# Nanobody swaps against ribosomal protein S3

The target is 30S ribosomal protein S3 from Bifidobacterium, possibly one domain of it.

Target sequence: MSVEYWTAAQVSEYLGGRPSPAALAVMRTRGKGPRFVKLGAKIPGCRNDTRPVRYPVKEVVRWAMENGLQSQTIAA

Starting nanobody, numbered sequentially: QVQLQESGGGLVQPGGSLRLSCAASGRISSRNTMSWFRQAPGKEREFVATAFRSDGSTFYADSVQGRFTVSRDNAKNTVYLQMNSLKPEDTAVYYCAITLGDYYDDLLIYWGQGTQVTVSS

Predicted structure:
């Protein structure tokens, strides 16, 4: 497979424990956080979308770089 | 402040092996994830592998799965990357990264200087 995915739990762990999986869920409903996909077909008209969430690893990494404070070691 | 020092890069023939090390120093929170990335000339930096602190689990990019092994020594804040069955497409500068949160919930990412790995006959 050419696309790797993480679960919300793996995303949270990668990011240092914050946002938590619960916080990621809130972020998803508000259009924030790393881009994600839902597995399977959406059921038209259903208010509750219970499809499993997956995050493309490249999108998580991109989001972390855009939203994290970054520093790089420089030789003295 | 956190500093990262990679070592172990070099020139190797296809099919060969190298072992990278990266030691993190400074104030490092208990919740952190250490990862390896690489960047080939003219390409974006790409994810290679992650060693999660909390349960010791690991995760790999598909392109290196089965050939690379990441591990960490939590007492030394050191991550390792054992690279076997190297291919020319593995040629890149390899970067160590540590991702952690601070007291104020900021996401912090610290990078090493990088170490060159060249796979060529």

All structures and binding outcomes here are computed predictions, not measurements.

## The CDR2 and CDR3 contacts

What happens when the starting nanobody takes F52→L in CDR2 and I109→Q in CDR3?

Prediction: Predicted affinity rises, and this variant becomes the template, the design that later swaps build on. L52 keeps phenylalanine's contacts with target E13 and Y14 and adds W6 and Q10. Q109 preserves the packing and backbone hydrogen bonds, and its amide adds a bond to target Q70. Either swap could explain the gain, which comes despite binder D105 no longer packing against target R18.

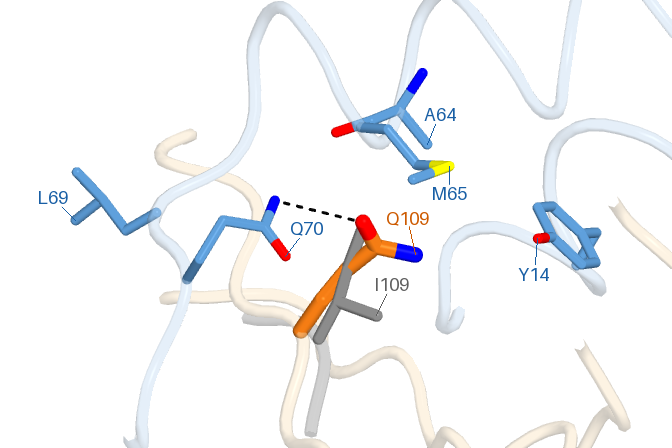
I109→Q near target A64, L69 and Q70, with the old side chain gray, the new one orange and target residues blue. The close-ups each come from a single predicted structure, whose polar contacts are dashed; some don't hold up in repeat predictions, and the text doesn't count them.

How does the template respond to T99→D and L100→W in CDR3?

Prediction: There is a large predicted loss, with no reliable bound arrangement. In the template, T99 rests against target L15, while L100 only grazes L15 and G16. A charge beside leucine may be costly, or tryptophan may not fit.

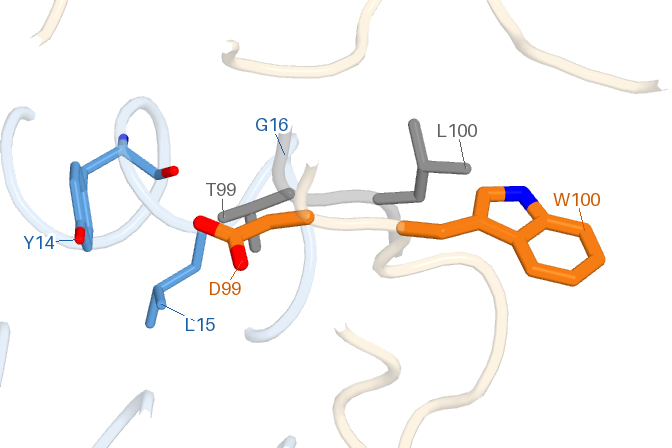
T99→D and L100→W near target Y14, L15 and G16.

What follows from F59→M in CDR2 with Q109→L in CDR3?

Prediction: Predicted binding is much weaker, and the complex cannot be modelled reliably. Methionine removes the ring lying against target E4, W6 and V57. Leucine cannot make the side-chain hydrogen bond to target Q70, but neither could the starting isoleucine, so that alone seems insufficient.

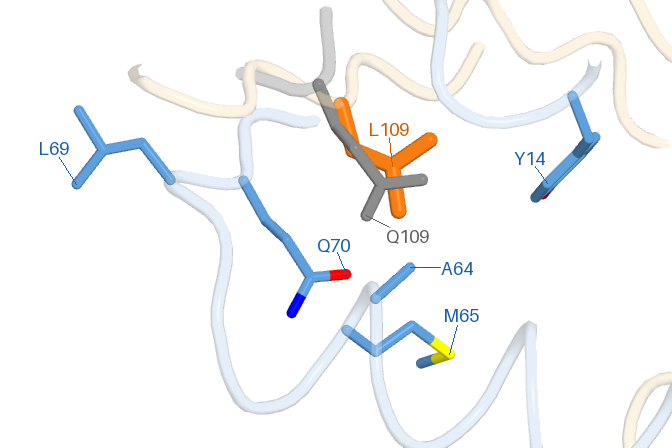
Q109→L near target A64, L69 and Q70.

What about R53→H in CDR2 with L107→K in CDR3?

Prediction: Predicted affinity falls sharply, leaving the binder's placement uncertain. R53 bonds to target E13 through its backbone, which histidine could also do. L107 nestles among target L15, A64 and G68, so charged lysine in this nonpolar spot is the likelier cause.

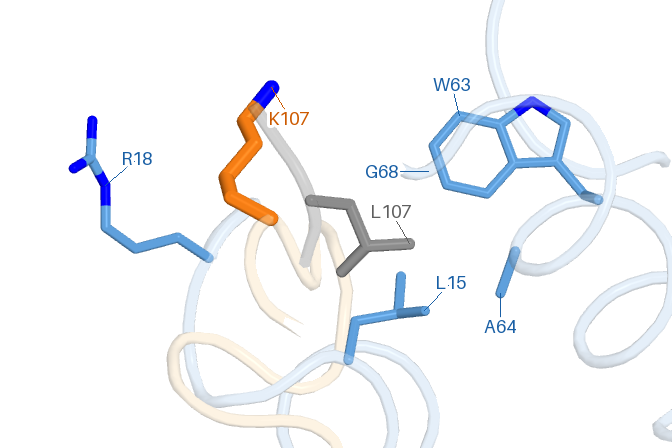
L107→K overlaid on the template's pose, near target L15, A64 and G68.

## Around target W6, Y14 and R18

How do S35→D in CDR1 and G101→S in CDR3 fare?

Prediction: Predicted affinity is essentially unchanged, and the template stays. Both original residues only brush the target. D35 now packs against and hydrogen-bonds to target Y14, S101 bonds to the backbone of target R18, and binder D105 regains its packing there. The cost of shielding aspartate from water may offset these additions.

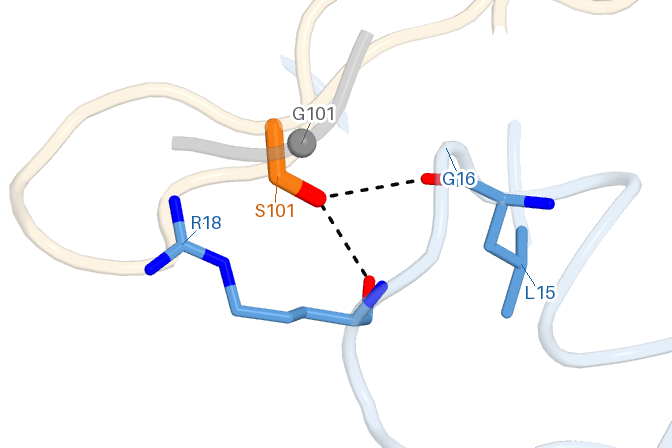
G101→S near target L15, G16 and R18.

What do L52→R in CDR2 and Y110→N in CDR3 do?

Prediction: The predicted loss is large, and no dependable complex emerges. L52 fits among target W6, Q10, E13 and Y14, where arginine may be too long and polar despite the nearby glutamate. Asparagine also removes the ring resting on target S71.

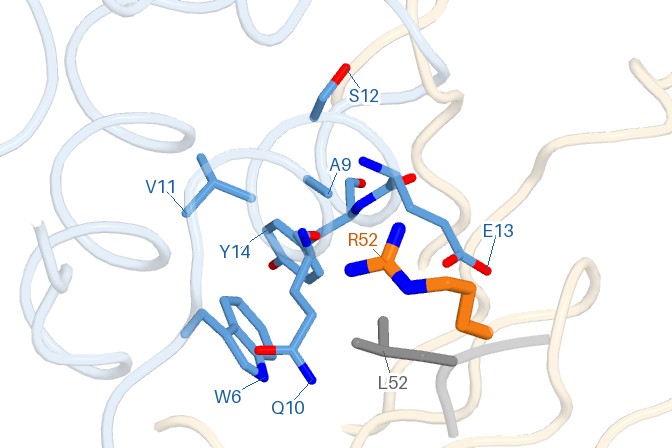
L52→R overlaid on the template's pose, near target W6, Q10, E13 and Y14.

What is the effect of F59→Y in CDR2 with D106→S in CDR3?

Prediction: Predicted binding is about as strong as before, and neither swap is kept. Y59 retains the contacts with target E4, W6 and V57 and adds a hydrogen bond to W6, perhaps merely replacing one with water. Residue 106 only skims target L69 either way.

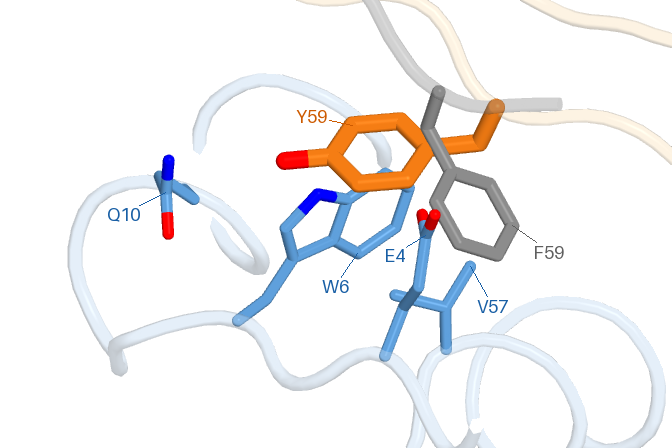
F59→Y near target E4, W6 and V57.

What happens with the neighboring CDR3 swaps L107→H and L108→Y?

Prediction: Predicted affinity decreases steeply, with no trustworthy pose. Histidine puts a polar ring where leucine meets target L15 and A64, and tyrosine adds bulk at target L69. Either might disturb the backbone pairing of binder 107 with L69.

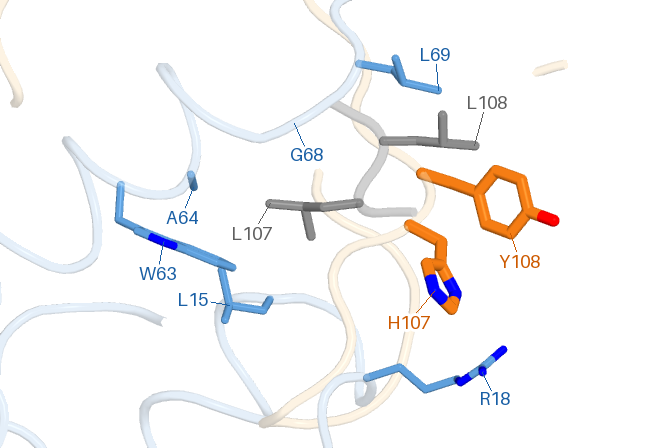
L107→H and L108→Y overlaid on the template's pose, near target L15, A64 and L69.

How does S35→G in CDR1 with F59→W in CDR2 compare?

Prediction: Predicted binding is weaker. G35 gives up serine's light touch on target Y14, while W59 keeps phenylalanine's partners and also reaches target Y5. These contacts do not explain the loss well; glycine may loosen the binder's fold.

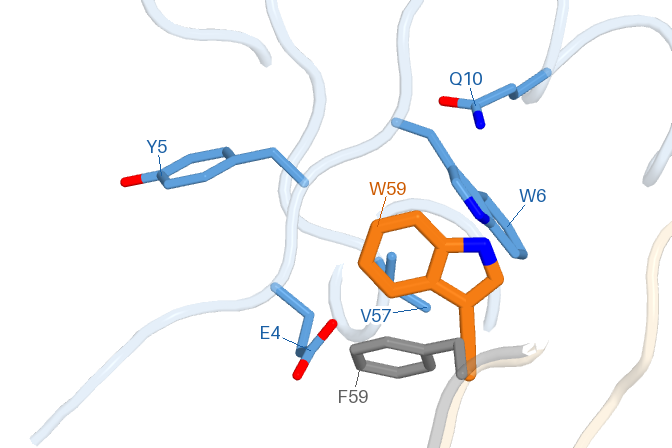
F59→W near target E4, Y5, W6 and V57.

What comes of T50→A and R53→Y, both in CDR2?

Prediction: Predicted affinity falls. Alanine loses threonine's packing against target W6, and residue 53 loses its backbone bond to target E13. Binder L52, S54 and F59 each shed a contact too, though T33 gains a bond to the backbone of target Y14. The pattern suggests that CDR2 shifts.

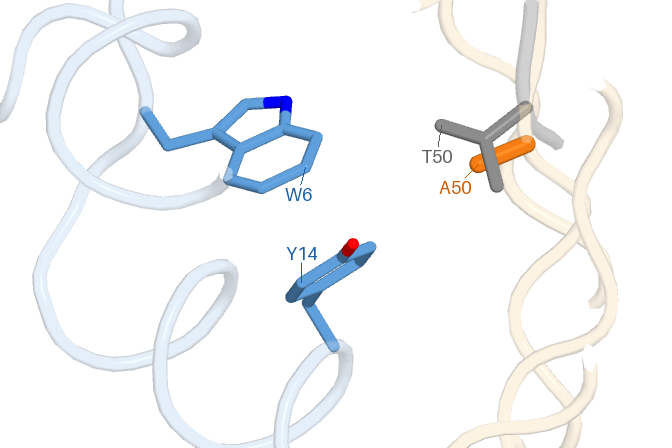
T50→A near target W6 and Y14.

## Target E13 and the L69 strand

What results from N32→S in CDR1 with L52→V in CDR2?

Prediction: Predicted binding is far weaker, and the binder has no dependable position. N32 only grazes target G16, which points toward the other swap. Valine is shorter than leucine and may fail to span the space between target W6 and E13.

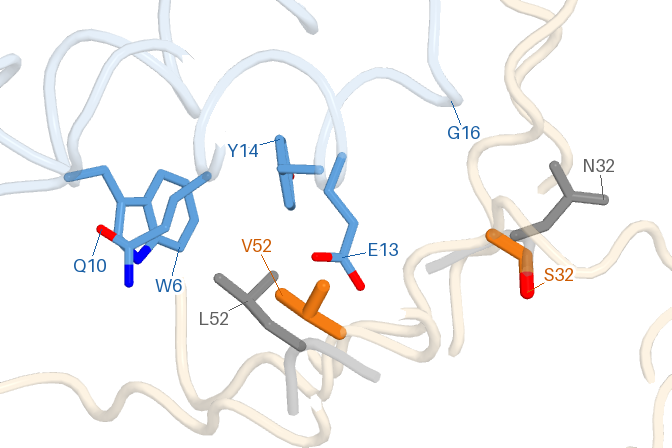
L52→V and N32→S overlaid on the template's pose, near target W6, E13, Y14 and G16.

How about L52→H in CDR2 with L108→E in CDR3?

Prediction: This pair brings a large predicted loss and an unresolved pose. Both swaps replace nonpolar contacts with polar groups, histidine beside target W6 and Y14, and glutamate against target L69. Either could be responsible.

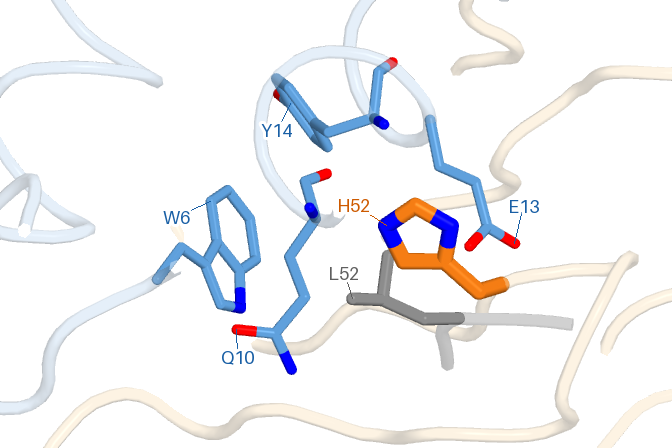
L52→H overlaid on the template's pose, near target W6, Q10, E13 and Y14.

What do L108→V and Q109→I do in CDR3?

Prediction: Predicted affinity falls a long way, with no reliable complex. Valine may reach target L69 less well, and isoleucine forfeits the side-chain bond to target Q70. Since the starting design accommodates I109, V108 or the combination may be the problem.

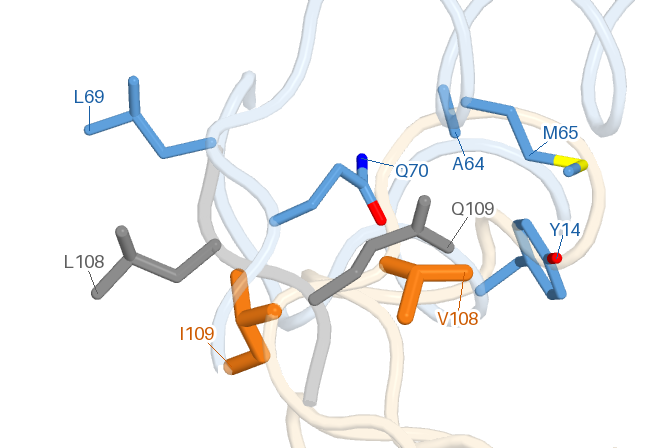
Q109→I and L108→V overlaid on the template's pose, near target A64, L69 and Q70.

What follows from T33→Y in CDR1 with Y104→N in CDR3?

Prediction: Predicted affinity decreases greatly, and the pose is uncertain. Y104 has no lasting target contact, whereas T33 packs against target Y14 and hydrogen-bonds to the backbone of E13. Tyrosine probably crowds that site, although Y104 might matter for loop shape.

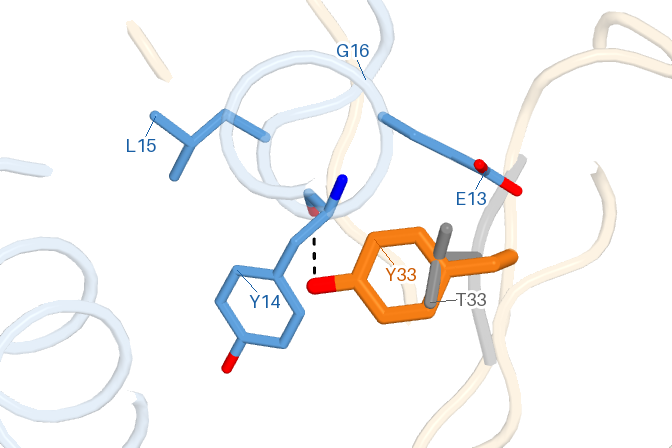
T33→Y near target E13, Y14 and L15.

## The flanks of target Y14

What happens when R53→Y in CDR2 is paired with G101→S in CDR3?

Prediction: Predicted binding is stronger, and this variant becomes the template. Y53 keeps the backbone bond to target E13 and now packs against it. Where glycine made only glancing contact, S101 bonds to the backbones of target L15 and R18 and packs against R18. Neither swap gave a gain in its earlier pairing, so their value seems to depend on context.

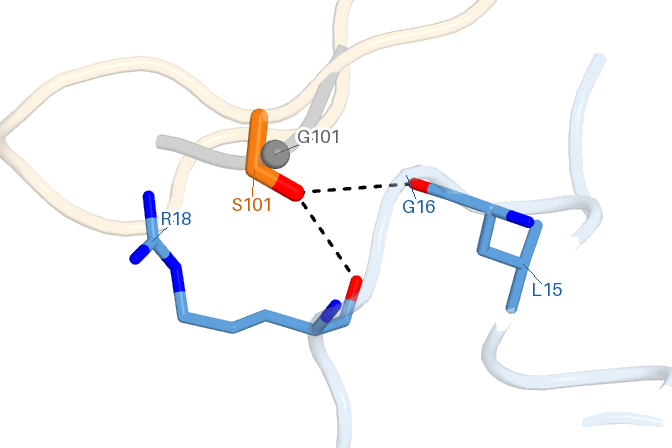
G101→S near target L15, G16 and R18.

How does this template respond to T50→P in CDR2 and D106→G in CDR3?

Prediction: There is a predicted gain, and both swaps are kept. Proline, unlike alanine earlier, preserves the packing against target W6. G106 drops a faint contact with target L69 but may let the loop relax: binder D105 trades its salt bridge with target R18 for packing against L69. Binder T99 and F59 gain contacts with target Y14 and V57, respectively, while F59 leaves W6 and binder R45 leaves target M65. The two swaps' contributions cannot be separated.

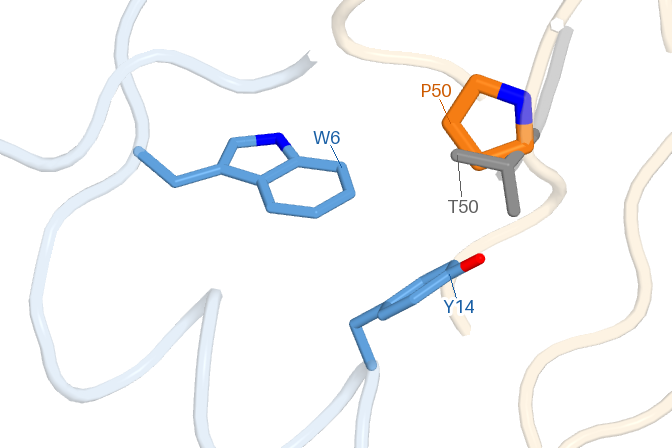
T50→P near target W6 and Y14.

## What this target wants

The best design carries T50→P, F52→L, R53→Y, G101→S, D106→G and I109→Q. Its predicted binding is much stronger than the starting nanobody's, with moderate confidence in the modelled interface.

Final sequence: QVQLQESGGGLVQPGGSLRLSCAASGRISSRNTMSWFRQAPGKEREFVAPALYSDGSTFYADSVQGRFTVSRDNAKNTVYLQMNSLKPEDTAVYYCAITLSDYYDGLLQYWGQGTQVTVSS

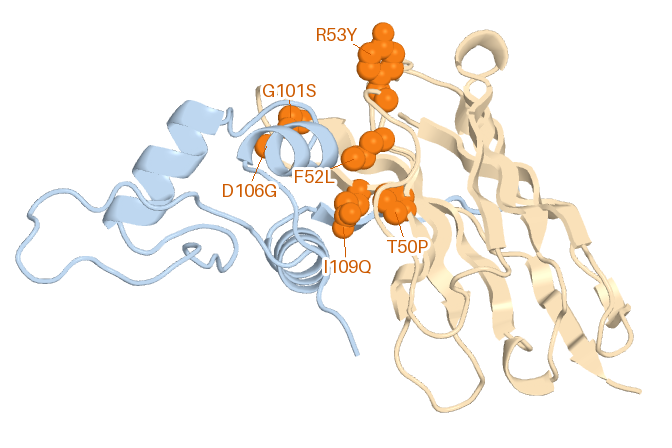
The final complex, with the target pale blue, the binder pale orange and side chains that differ from the start as orange spheres.

The predictions favor a backbone pairing of binder 107–111 with target L69–T73. Along it, they favor leucines at 107 and 108 against target L15, A64 and L69, glutamine at 109 to bond with Q70, and the existing W111 against M65. Framework F37 and F47, never varied, cover target V61.

Around target W6, E13 and Y14, they favor proline or threonine at binder 50, leucine at 52, phenylalanine or tyrosine at 59, and small, polar T33 and S54. Y53 and S101 together add contacts at target E13 and R18, and the salt bridge to R18 appears dispensable.

The predictions argue against charged or polar groups at binder 52, 99, 107 and 108, shorter side chains at 52 and 108, and bulk at 33. Every swap was tested in a pair, so these position-by-position preferences remain inferences.